Designing a minibinder against bacterial tRNA-specific adenosine deaminase

The target is a bacterial tRNA-specific adenosine deaminase, with this sequence: MNHEYFMNEALIEAKKALAKNEVPIGAVIVREGEIIGRGHNLCETNNDATAHAEIMALRNAGQGLGTWRLNGALIYVTIEPCPMCAGALINSRIETVVYGADEPKFGSAGSQINLLQFPGFNHQVRIIAGIQKEECENLIKGFFKTLRERKKK

The starting binder has this sequence: DEDEKYLRELRAELRAEYDQEFDNLAAILKGSGDMTGKQEKQVKKLFDGRMLNYYNMQKSEYLN

A model of the two together, with the target as the first chain:
């Protein structure tokens, strides 16, 4: 499994969010080496605080497969999941999360807290951190830098 | 004083944000049956601890 390849696909999704003036976070869901779902942040576009990249990708995969259980699937996301998305990954039975940048405030896949492997939960998710970390960080930082500079002018 | 006011407002904002994140998580996992009421209390303590740690980091940066 080439994690860098699939994280690059999640970065393509993040750039779609960027083009919509959304926080540029993207995700892809992979099962048996094939992308089965894609998503990016749409919180502003949809007026929906839950429209995170992971949630959009999970919904996309579920609609395509006709099921919400995604056993054996990996999700690639450009930034570490928040608590809500960690809950959704557990509920959907995702096998592995692969993420790029740490999320210093709400990171829930190990950098700050680890909800995905909380003892006693019925399902636990494997964690691979830091794939394409610098590129994922630069995209997020670039977005906020550009936003600040537009506001100055 | 203005520093004390800022820090109180920061702490209150972080409390509200972390409570909302916890509520969102709990709605998913309790609805699916993946988290019991006892586990919910344990996870809430984890969130409360994380909120306090994050507040203390922000406070240290502000005062430094």
């Amino acid at each position: 499994m080439n994690h860098e390849y699939f994280m690059n696909e999640a970065l393509i999704e993040a750039k779609k969010a960027l083009a919509k003036n959304e926080v540029p976070i993207g995700a892809v869901i992979v099962r048996e080496g094939e992308i089965i779902g894609r998503g990016h942040n749409l919180c502003e576009t949809n007026n929906d605080a839950t429209a995170h990249a992971e949630i959009m990708a999970l919904r996309n995969a579920g609609q395509g497969l006709g099921t919400w259980r995604l056993n054996g699937a990996l999700i690639y996301v450009t930034i570490e999941p928040c608590p809500m998305c960690a809950g959704a990954l557990i509920n959907s039975r995702i096998e592995t999360v692969v993420y790029g940048a740490d999320e210093p405030k709400f990171g829930s896949a190990g950098s700050q807290i680890n909800l995905l492997q909380f003892p006693g939960f019925n399902h636990q998710v494997r964690i691979i951190a830091g794939i394409q970390k610098e590129e994922c960080e630069n995209l997020i930082k670039g977005f906020f830098k550009t936003l600040r500079e537009r506001k100055k002018k | 004083d203005e520093d004390e006011k800022y820090l109180r407002e920061l702490r209150a904002e972080l409390r509200a944000e972390y409570d909302q994140e916890f509520d969102n998580l709990a709605a998913i996992l309790k609805g699916s049956g993946d988290m019991t009421g006892k586990q919910e209390k344990q996870v809430k303590k984890l969130f409360d601890g994380r909120m306090l740690n994050y507040y203390n980091m922000q406070k240290s940066e502000y005062l430094n």

Every structure and every effect on binding described here comes from computation, and none is measured in an experiment.

Trial 1 makes the changes F47->D and R50->M in the binder's second helix, and the pair is predicted to weaken binding greatly. In the starting design, F47 lies against target P83, I113 and L115, while R50 touches target Q112 and I113 and hydrogen-bonds to Q112 and the P104 backbone. The variant cannot be placed reliably on the target. Burying a charged aspartate among nonpolar groups is a plausible cause, though this trial cannot separate the changes. The starting design remains the running best.

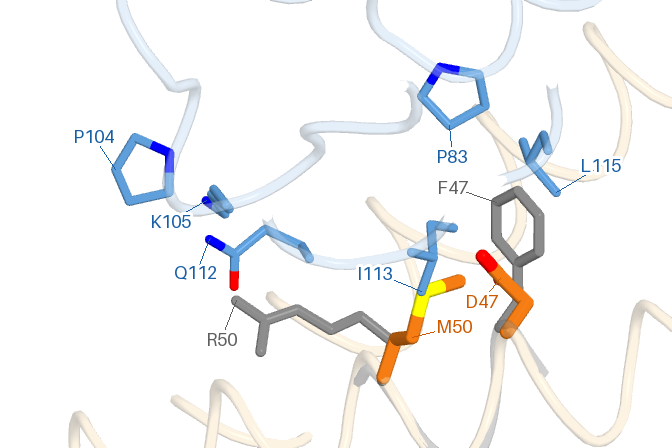
F47->D and R50->M are overlaid on the earlier pose near target P83, Q112, I113 and L115, with old side chains gray, new ones orange and target residues blue. Here and below, any dashes link polar atoms that lie close in one sampled model; only those that persist from model to model count as bonds in the text.

Trial 2 combines N24->L with R50->M and outperforms the starting design in silico. On the binder's first helix, N24 touches target M84, and leucine reaches target T50 as well. M50 gives up the arginine's bond to target P104 but stays against Q112 and I113, bonding to Q112 through its own backbone. Binder Y18 and N53 also gain hydrogen bonds to target Q112. Better nonpolar packing may explain the gain, but neither change can take sole credit. Both enter the running best, and their success points to D47 as the likelier problem in trial 1.

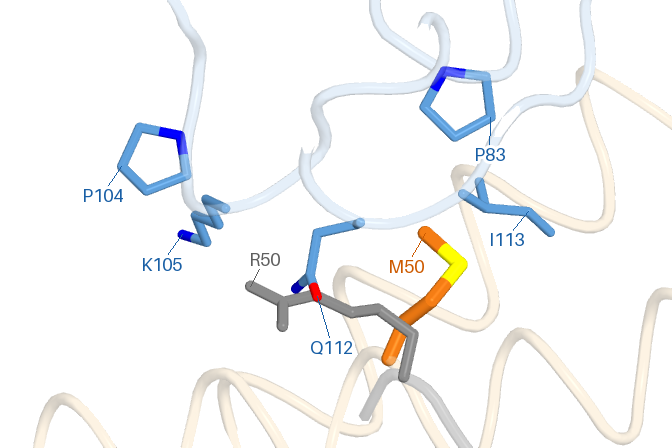
R50->M is shown with target P104, K105, Q112 and I113.

Trial 3, F47->I, is predicted to strengthen binding. The phenylalanine touches target P83 and L115, whereas isoleucine keeps only P83. Elsewhere, binder M50 gains target F106 and binder Q39 gains target F118, while other contacts lapse, including the bond from binder Y18 to target Q112. A smaller hydrophobic side chain may let the helices settle differently, though the contacts offer no clear explanation. I47 joins the running best.

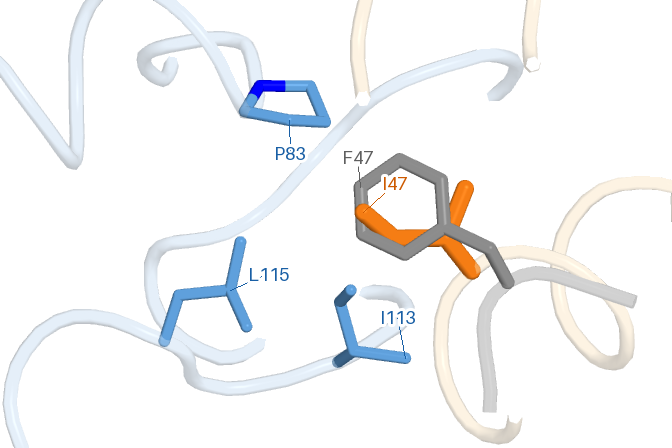
F47->I is shown with target P83, I113 and L115.

Trial 4 introduces Y54->S, which underperforms the running best in silico. The tyrosine, on the second helix, rests against target P104 and K105, while serine only grazes K105. An aromatic ring can cover a proline and the hydrocarbon stem of a lysine, and serine is probably too short to do so. Y54 stays.

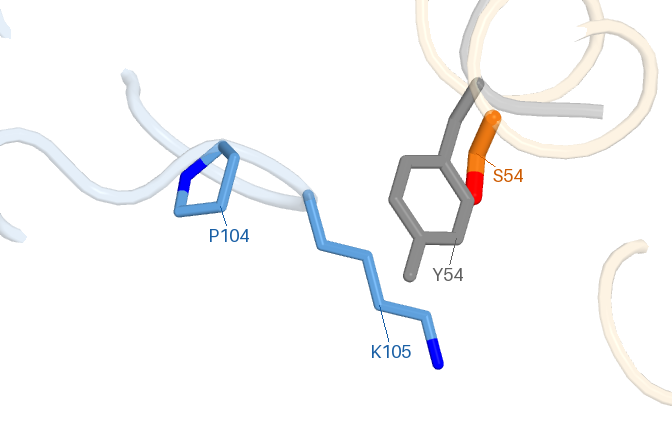
Y54->S appears beside target P104 and K105.

In trial 5, Q42->F is predicted to weaken binding. Both side chains meet target F118 from the second helix, so the ring finds no new partner. Although some contacts form elsewhere, binder Q39 loses its packing against target F118 and F121, and binder V43 loses target L115. The added bulk may disturb its neighbours, and Q42 is kept.

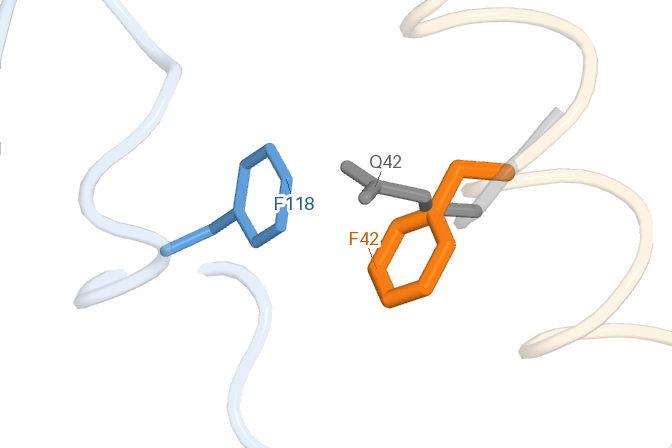
Q42->F appears beside target F118.

Trial 6 makes the change Y18->L, and the variant underperforms in silico. From the first helix, Y18 lies against target K105 and F106 and hydrogen-bonds to the K105 backbone. Leucine retains only the F106 contact. The cost could come from the lost packing or the lost hydrogen bond, since both go at once. The change is dropped.

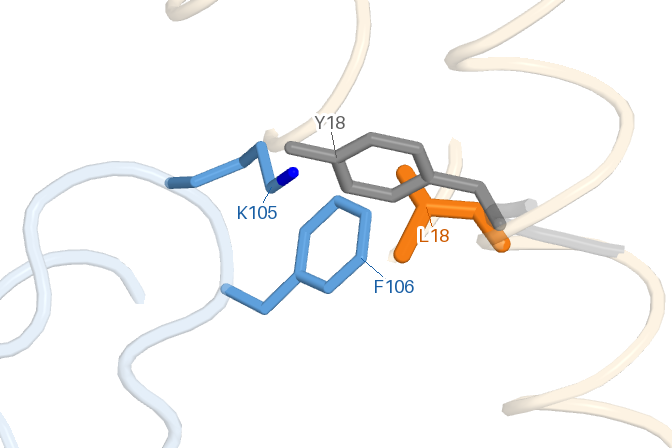
Y18->L is drawn with target K105 and F106.

Trial 7, E21->L, is predicted to weaken binding sharply. In the running best, this first-helix glutamate fits against target C82, P83 and F106 and hydrogen-bonds to the M84 backbone. The leucine variant yields no trustworthy placement, so its contacts are unknown. The site may need a slender side chain with a polar tip, as backbone groups remain polar even among hydrophobic residues. E21 stays.

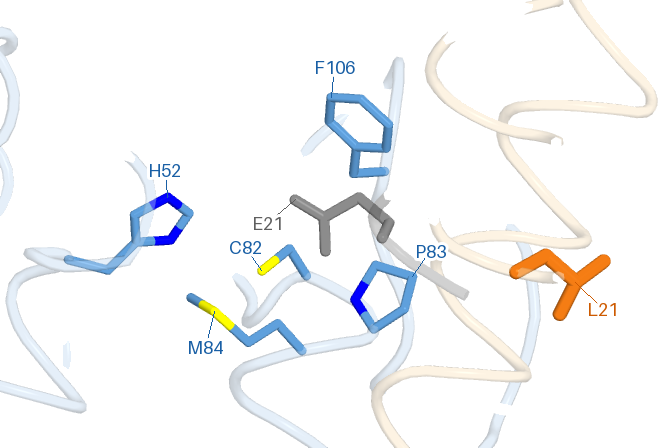
E21->L is overlaid on the earlier pose among target H52, C82, P83, M84 and F106.

Trial 8 pairs E21->Q with Q39->M and leaves predicted binding about the same. Q21 preserves the glutamate's packing and its bond to the target M84 backbone, suggesting that the negative charge is dispensable. On the second helix, M39 stays against target F118 and F121 and trades a hydrogen bond to the G120 backbone for simple contact. Neither change is adopted.

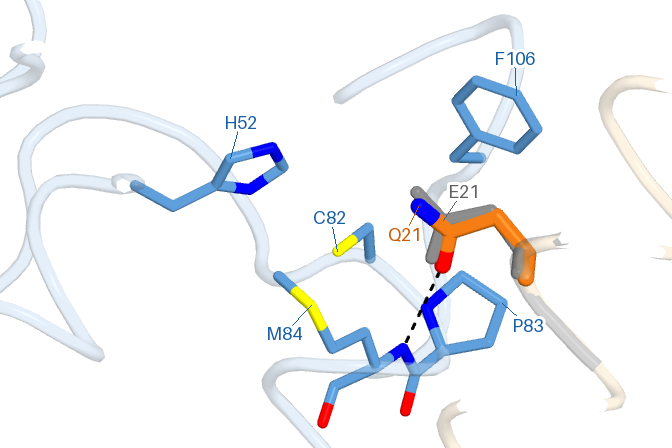
E21->Q is drawn with target H52, C82, P83, M84 and F106.

Trial 9 reverses a charge with E21->K and roughly matches the running best in silico. Lysine still touches target C82, P83 and F106 but makes no bond to M84, so that bond seems dispensable too. Glutamate, glutamine and lysine share an unbranched stem and a polar end, which may be what leucine lacks. The running best keeps E21.

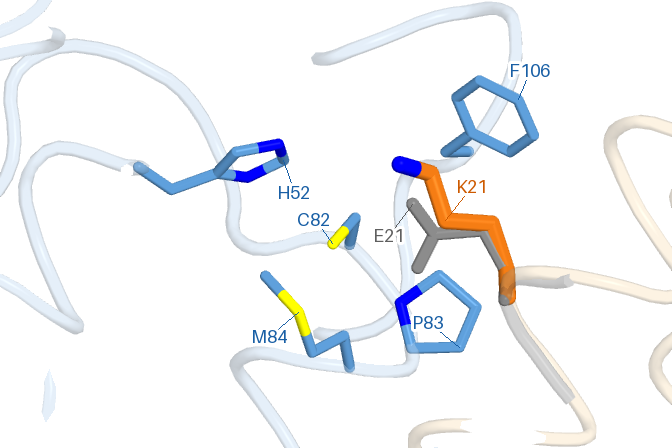
E21->K is shown among target H52, C82, P83, M84 and F106.

In trial 10, M57->E has little predicted effect on binding. M57, far along the second helix, only brushes target P104, and glutamate finds no lasting partner. The position appears to lie at the edge of the interface, and the change is not kept.

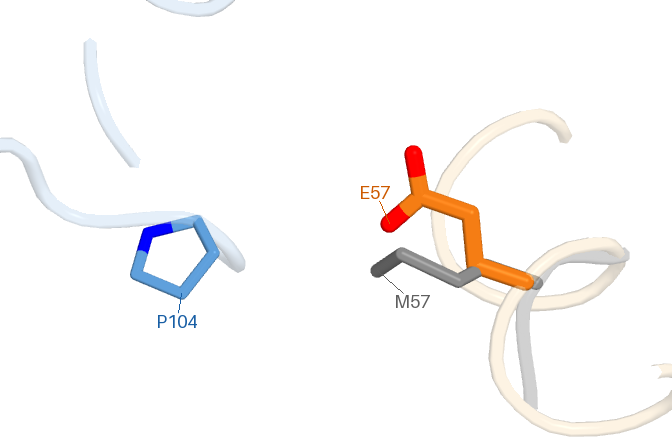
M57->E is shown with target P104.

Trial 11, E17->Q, performs about as well as the running best in silico. The salt bridge from this first-helix position to target K105 becomes a hydrogen bond. A neutral polar partner apparently serves the lysine about as well as a charged one. E17 remains.

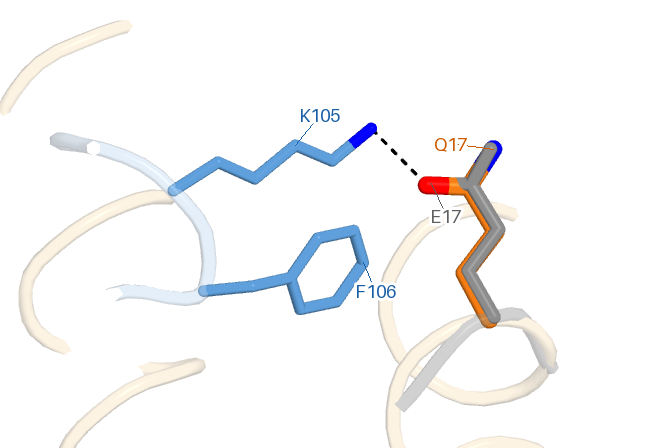
E17->Q appears with target K105 and F106.

Trial 12 introduces Y18->F, and predicted binding is essentially unchanged. Without the hydroxyl, the bond to the target K105 backbone disappears, but the ring still covers K105 and F106. Set beside the leucine of trial 6, this suggests that aromatic packing matters more than the hydrogen bond, although new bonds to target N91 and Q112 elsewhere could be compensating. Y18 is retained.

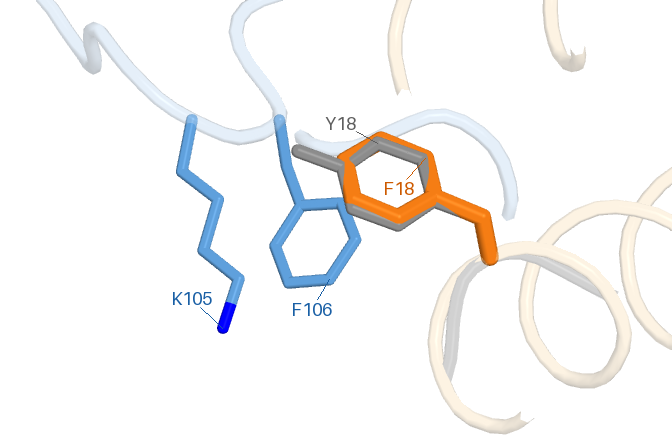
Y18->F is drawn beside target K105 and F106.

Trial 13 combines E21->Q and Q42->K, with no appreciable difference in silico. Q21 again reproduces the glutamate's contacts, and K42 leans on target F118 as glutamine does. Position 42 seems to accept a flexible polar side chain more readily than the ring of trial 5. Neither change is carried forward.

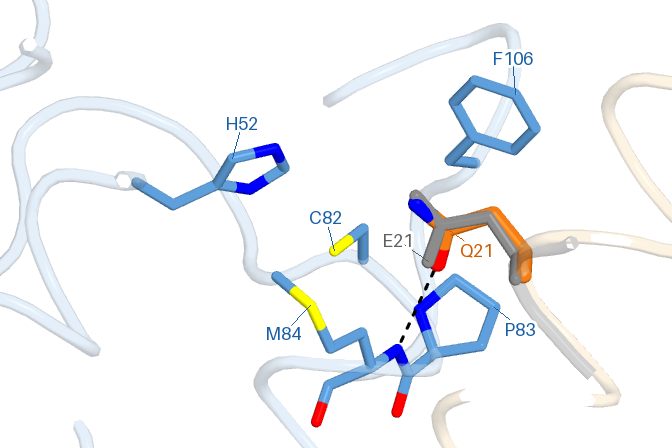
E21->Q appears among target H52, C82, P83, M84 and F106.

Trial 14 brings Y18->F and E21->Q together, and predicted binding stays about level. F18 keeps the packing against target K105 and F106 without the tyrosine's hydrogen bond, while Q21 keeps the bond to target M84. Removing the hydroxyl and the charge together reveals no hidden cost, and the running best is unchanged.

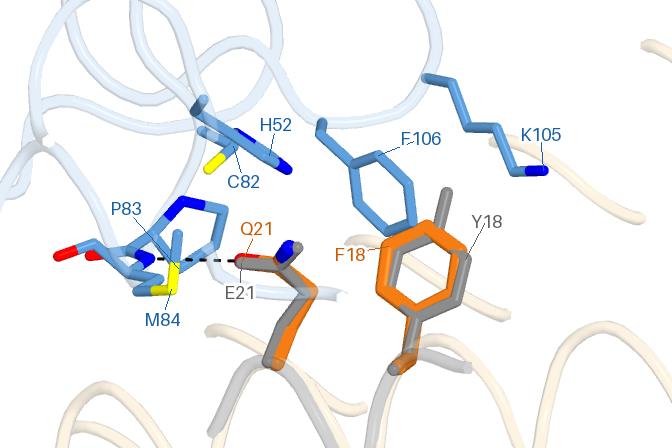
Y18->F and E21->Q are shown with target C82, P83, M84, K105 and F106.

In trial 15, V43->F underperforms by a wide margin in silico. The valine, on the second helix, touches target L115 and F118, and phenylalanine adds F121. However, binder L29 loses target I90, binder M35 loses target F121, and the backbone of binder G33 loses its bond to target N122. The ring probably crowds out the binder's loop and the adjoining helix end, so a local gain in contact comes at a wider cost. V43 stays.

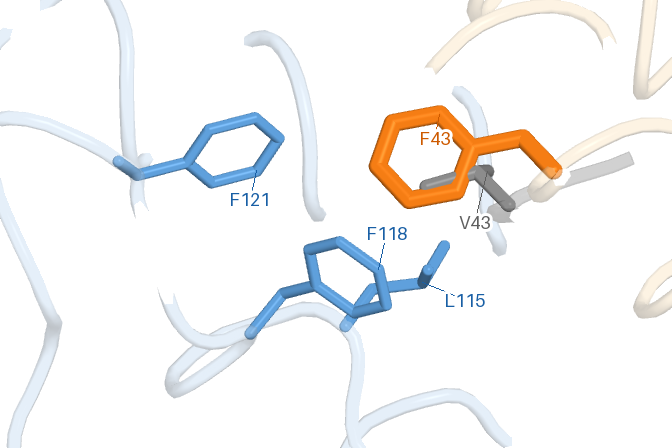
V43->F is drawn with target L115, F118 and F121.

Trial 16 makes the changes E17->D and M57->W, which together leave predicted binding much as it is. The shorter aspartate preserves the salt bridge to target K105. Tryptophan rests on target P104 more fully than methionine does, while binder L46 loses target I113. These shifts may be minor or may cancel, and neither change is kept.

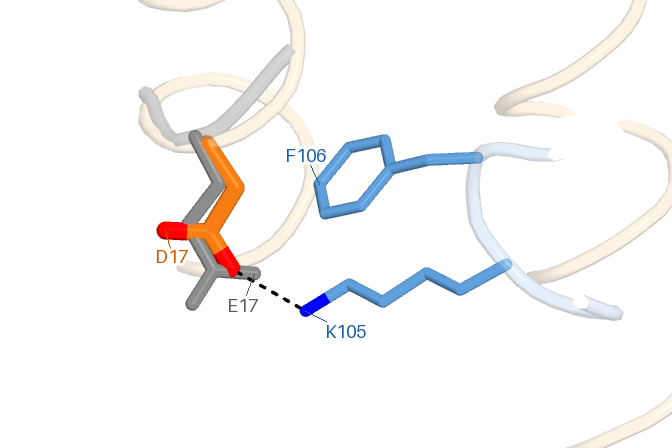
E17->D is shown beside target K105 and F106.

Trial 17, L29->Y, is predicted to weaken binding greatly. Near the end of the first helix, both residues contact target G87, I90 and F121. With tyrosine, however, binder I28 loses target G87 and N91, and binder L24 loses target T50. Glycine lets a partner helix approach closely, and the larger ring plausibly shifts the binder off that surface. L29 is retained.

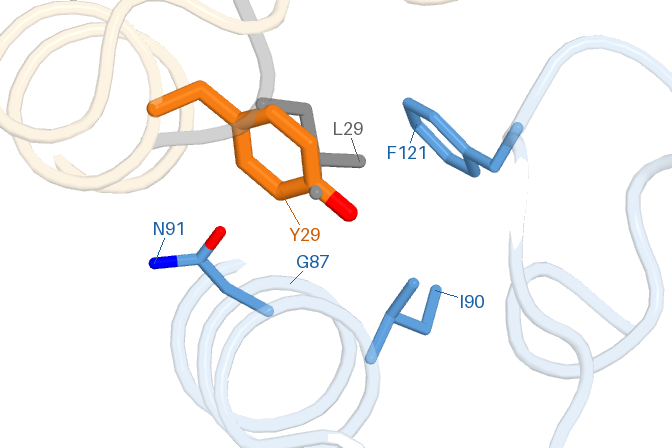
L29->Y appears with target G87, I90, N91 and F121.

Trial 18 pairs E17->P with E21->R and underperforms heavily in silico. The original glutamates supply the salt bridge to target K105 and the fit against C82, P83 and F106, but no dependable complex emerges for the variant. Proline lacks the backbone hydrogen that a helix needs, and arginine's broad tip may fit poorly. Either could be responsible, and both are discarded.

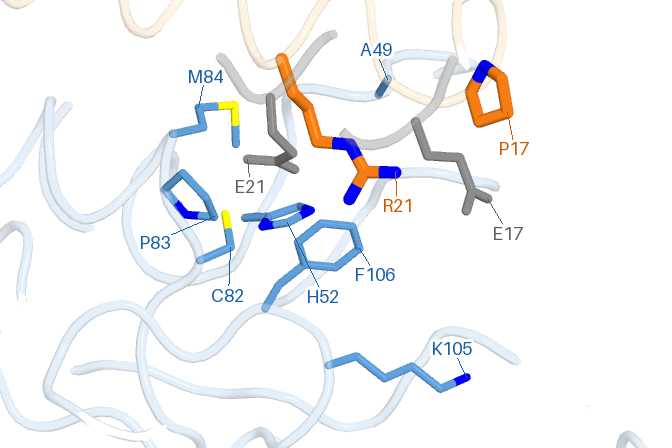
E17->P and E21->R are overlaid on the earlier pose near target C82, P83, M84, K105 and F106.

In trial 19, D34->E is about neutral for predicted binding. From the loop between the binder's helices, either acid forms a salt bridge with target R93. Binder S32 gains a hydrogen bond to target N91 as binder G33 loses its bond to target N122, suggesting that the loop adjusts to the extra length. D34 stays.

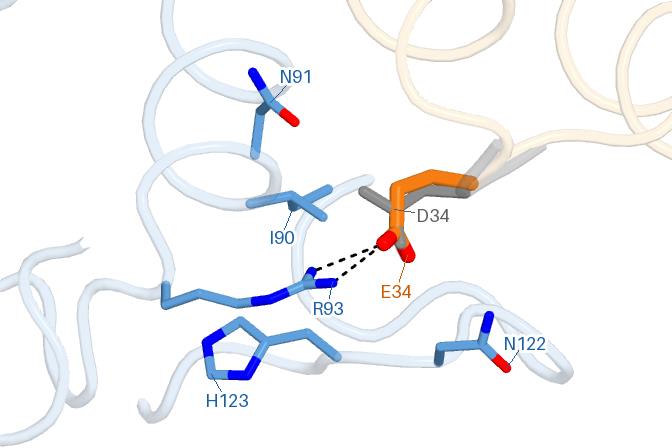
D34->E is shown with target I90, N91, R93 and N122.

The best design overall comes from trial 3. It carries N24->L, F47->I and R50->M, has a confidently modelled interface, and far outperforms the starting design in silico.

Its sequence is: DEDEKYLRELRAELRAEYDQEFDLLAAILKGSGDMTGKQEKQVKKLIDGMMLNYYNMQKSEYLN

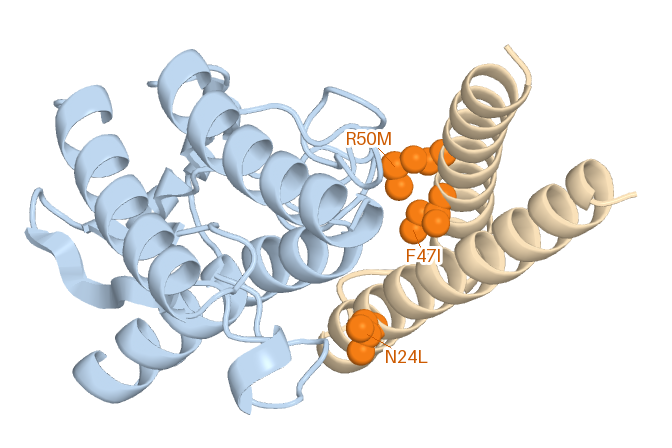
The whole final complex shows the target in pale blue and the binder in pale orange, with side chains that differ from the start as orange spheres.

For this target, the predictions favor a binder with moderately sized hydrophobic side chains at the centre of the interface. Binder L24, L25, I28, L29 and I47 cover the target helix from P83 to N91, while binder V43, L46 and M50 meet the target loop bearing I113, L115 and F118. Isoleucine is preferred to phenylalanine at binder position 47, and L24 and M50 are supported as a pair.

Around target P104, K105 and F106, the predictions favor aromatic rings: tyrosine or phenylalanine at binder position 18, and tyrosine over serine at 54. Binder position 21 suits a slender, polar-tipped residue such as glutamate, glutamine or lysine. The binder's rim is more permissive, accepting an acid or glutamine at 17, either acid at 34, glutamine or lysine at 42, and varied residues at 57.

The binder changes to avoid, by these predictions, are aromatic bulk at 29, 42 and 43 and leucine at 18 or 21. A buried charge at 47 and a helix-breaking proline at 17 are also suspect, although each is tested only alongside another change.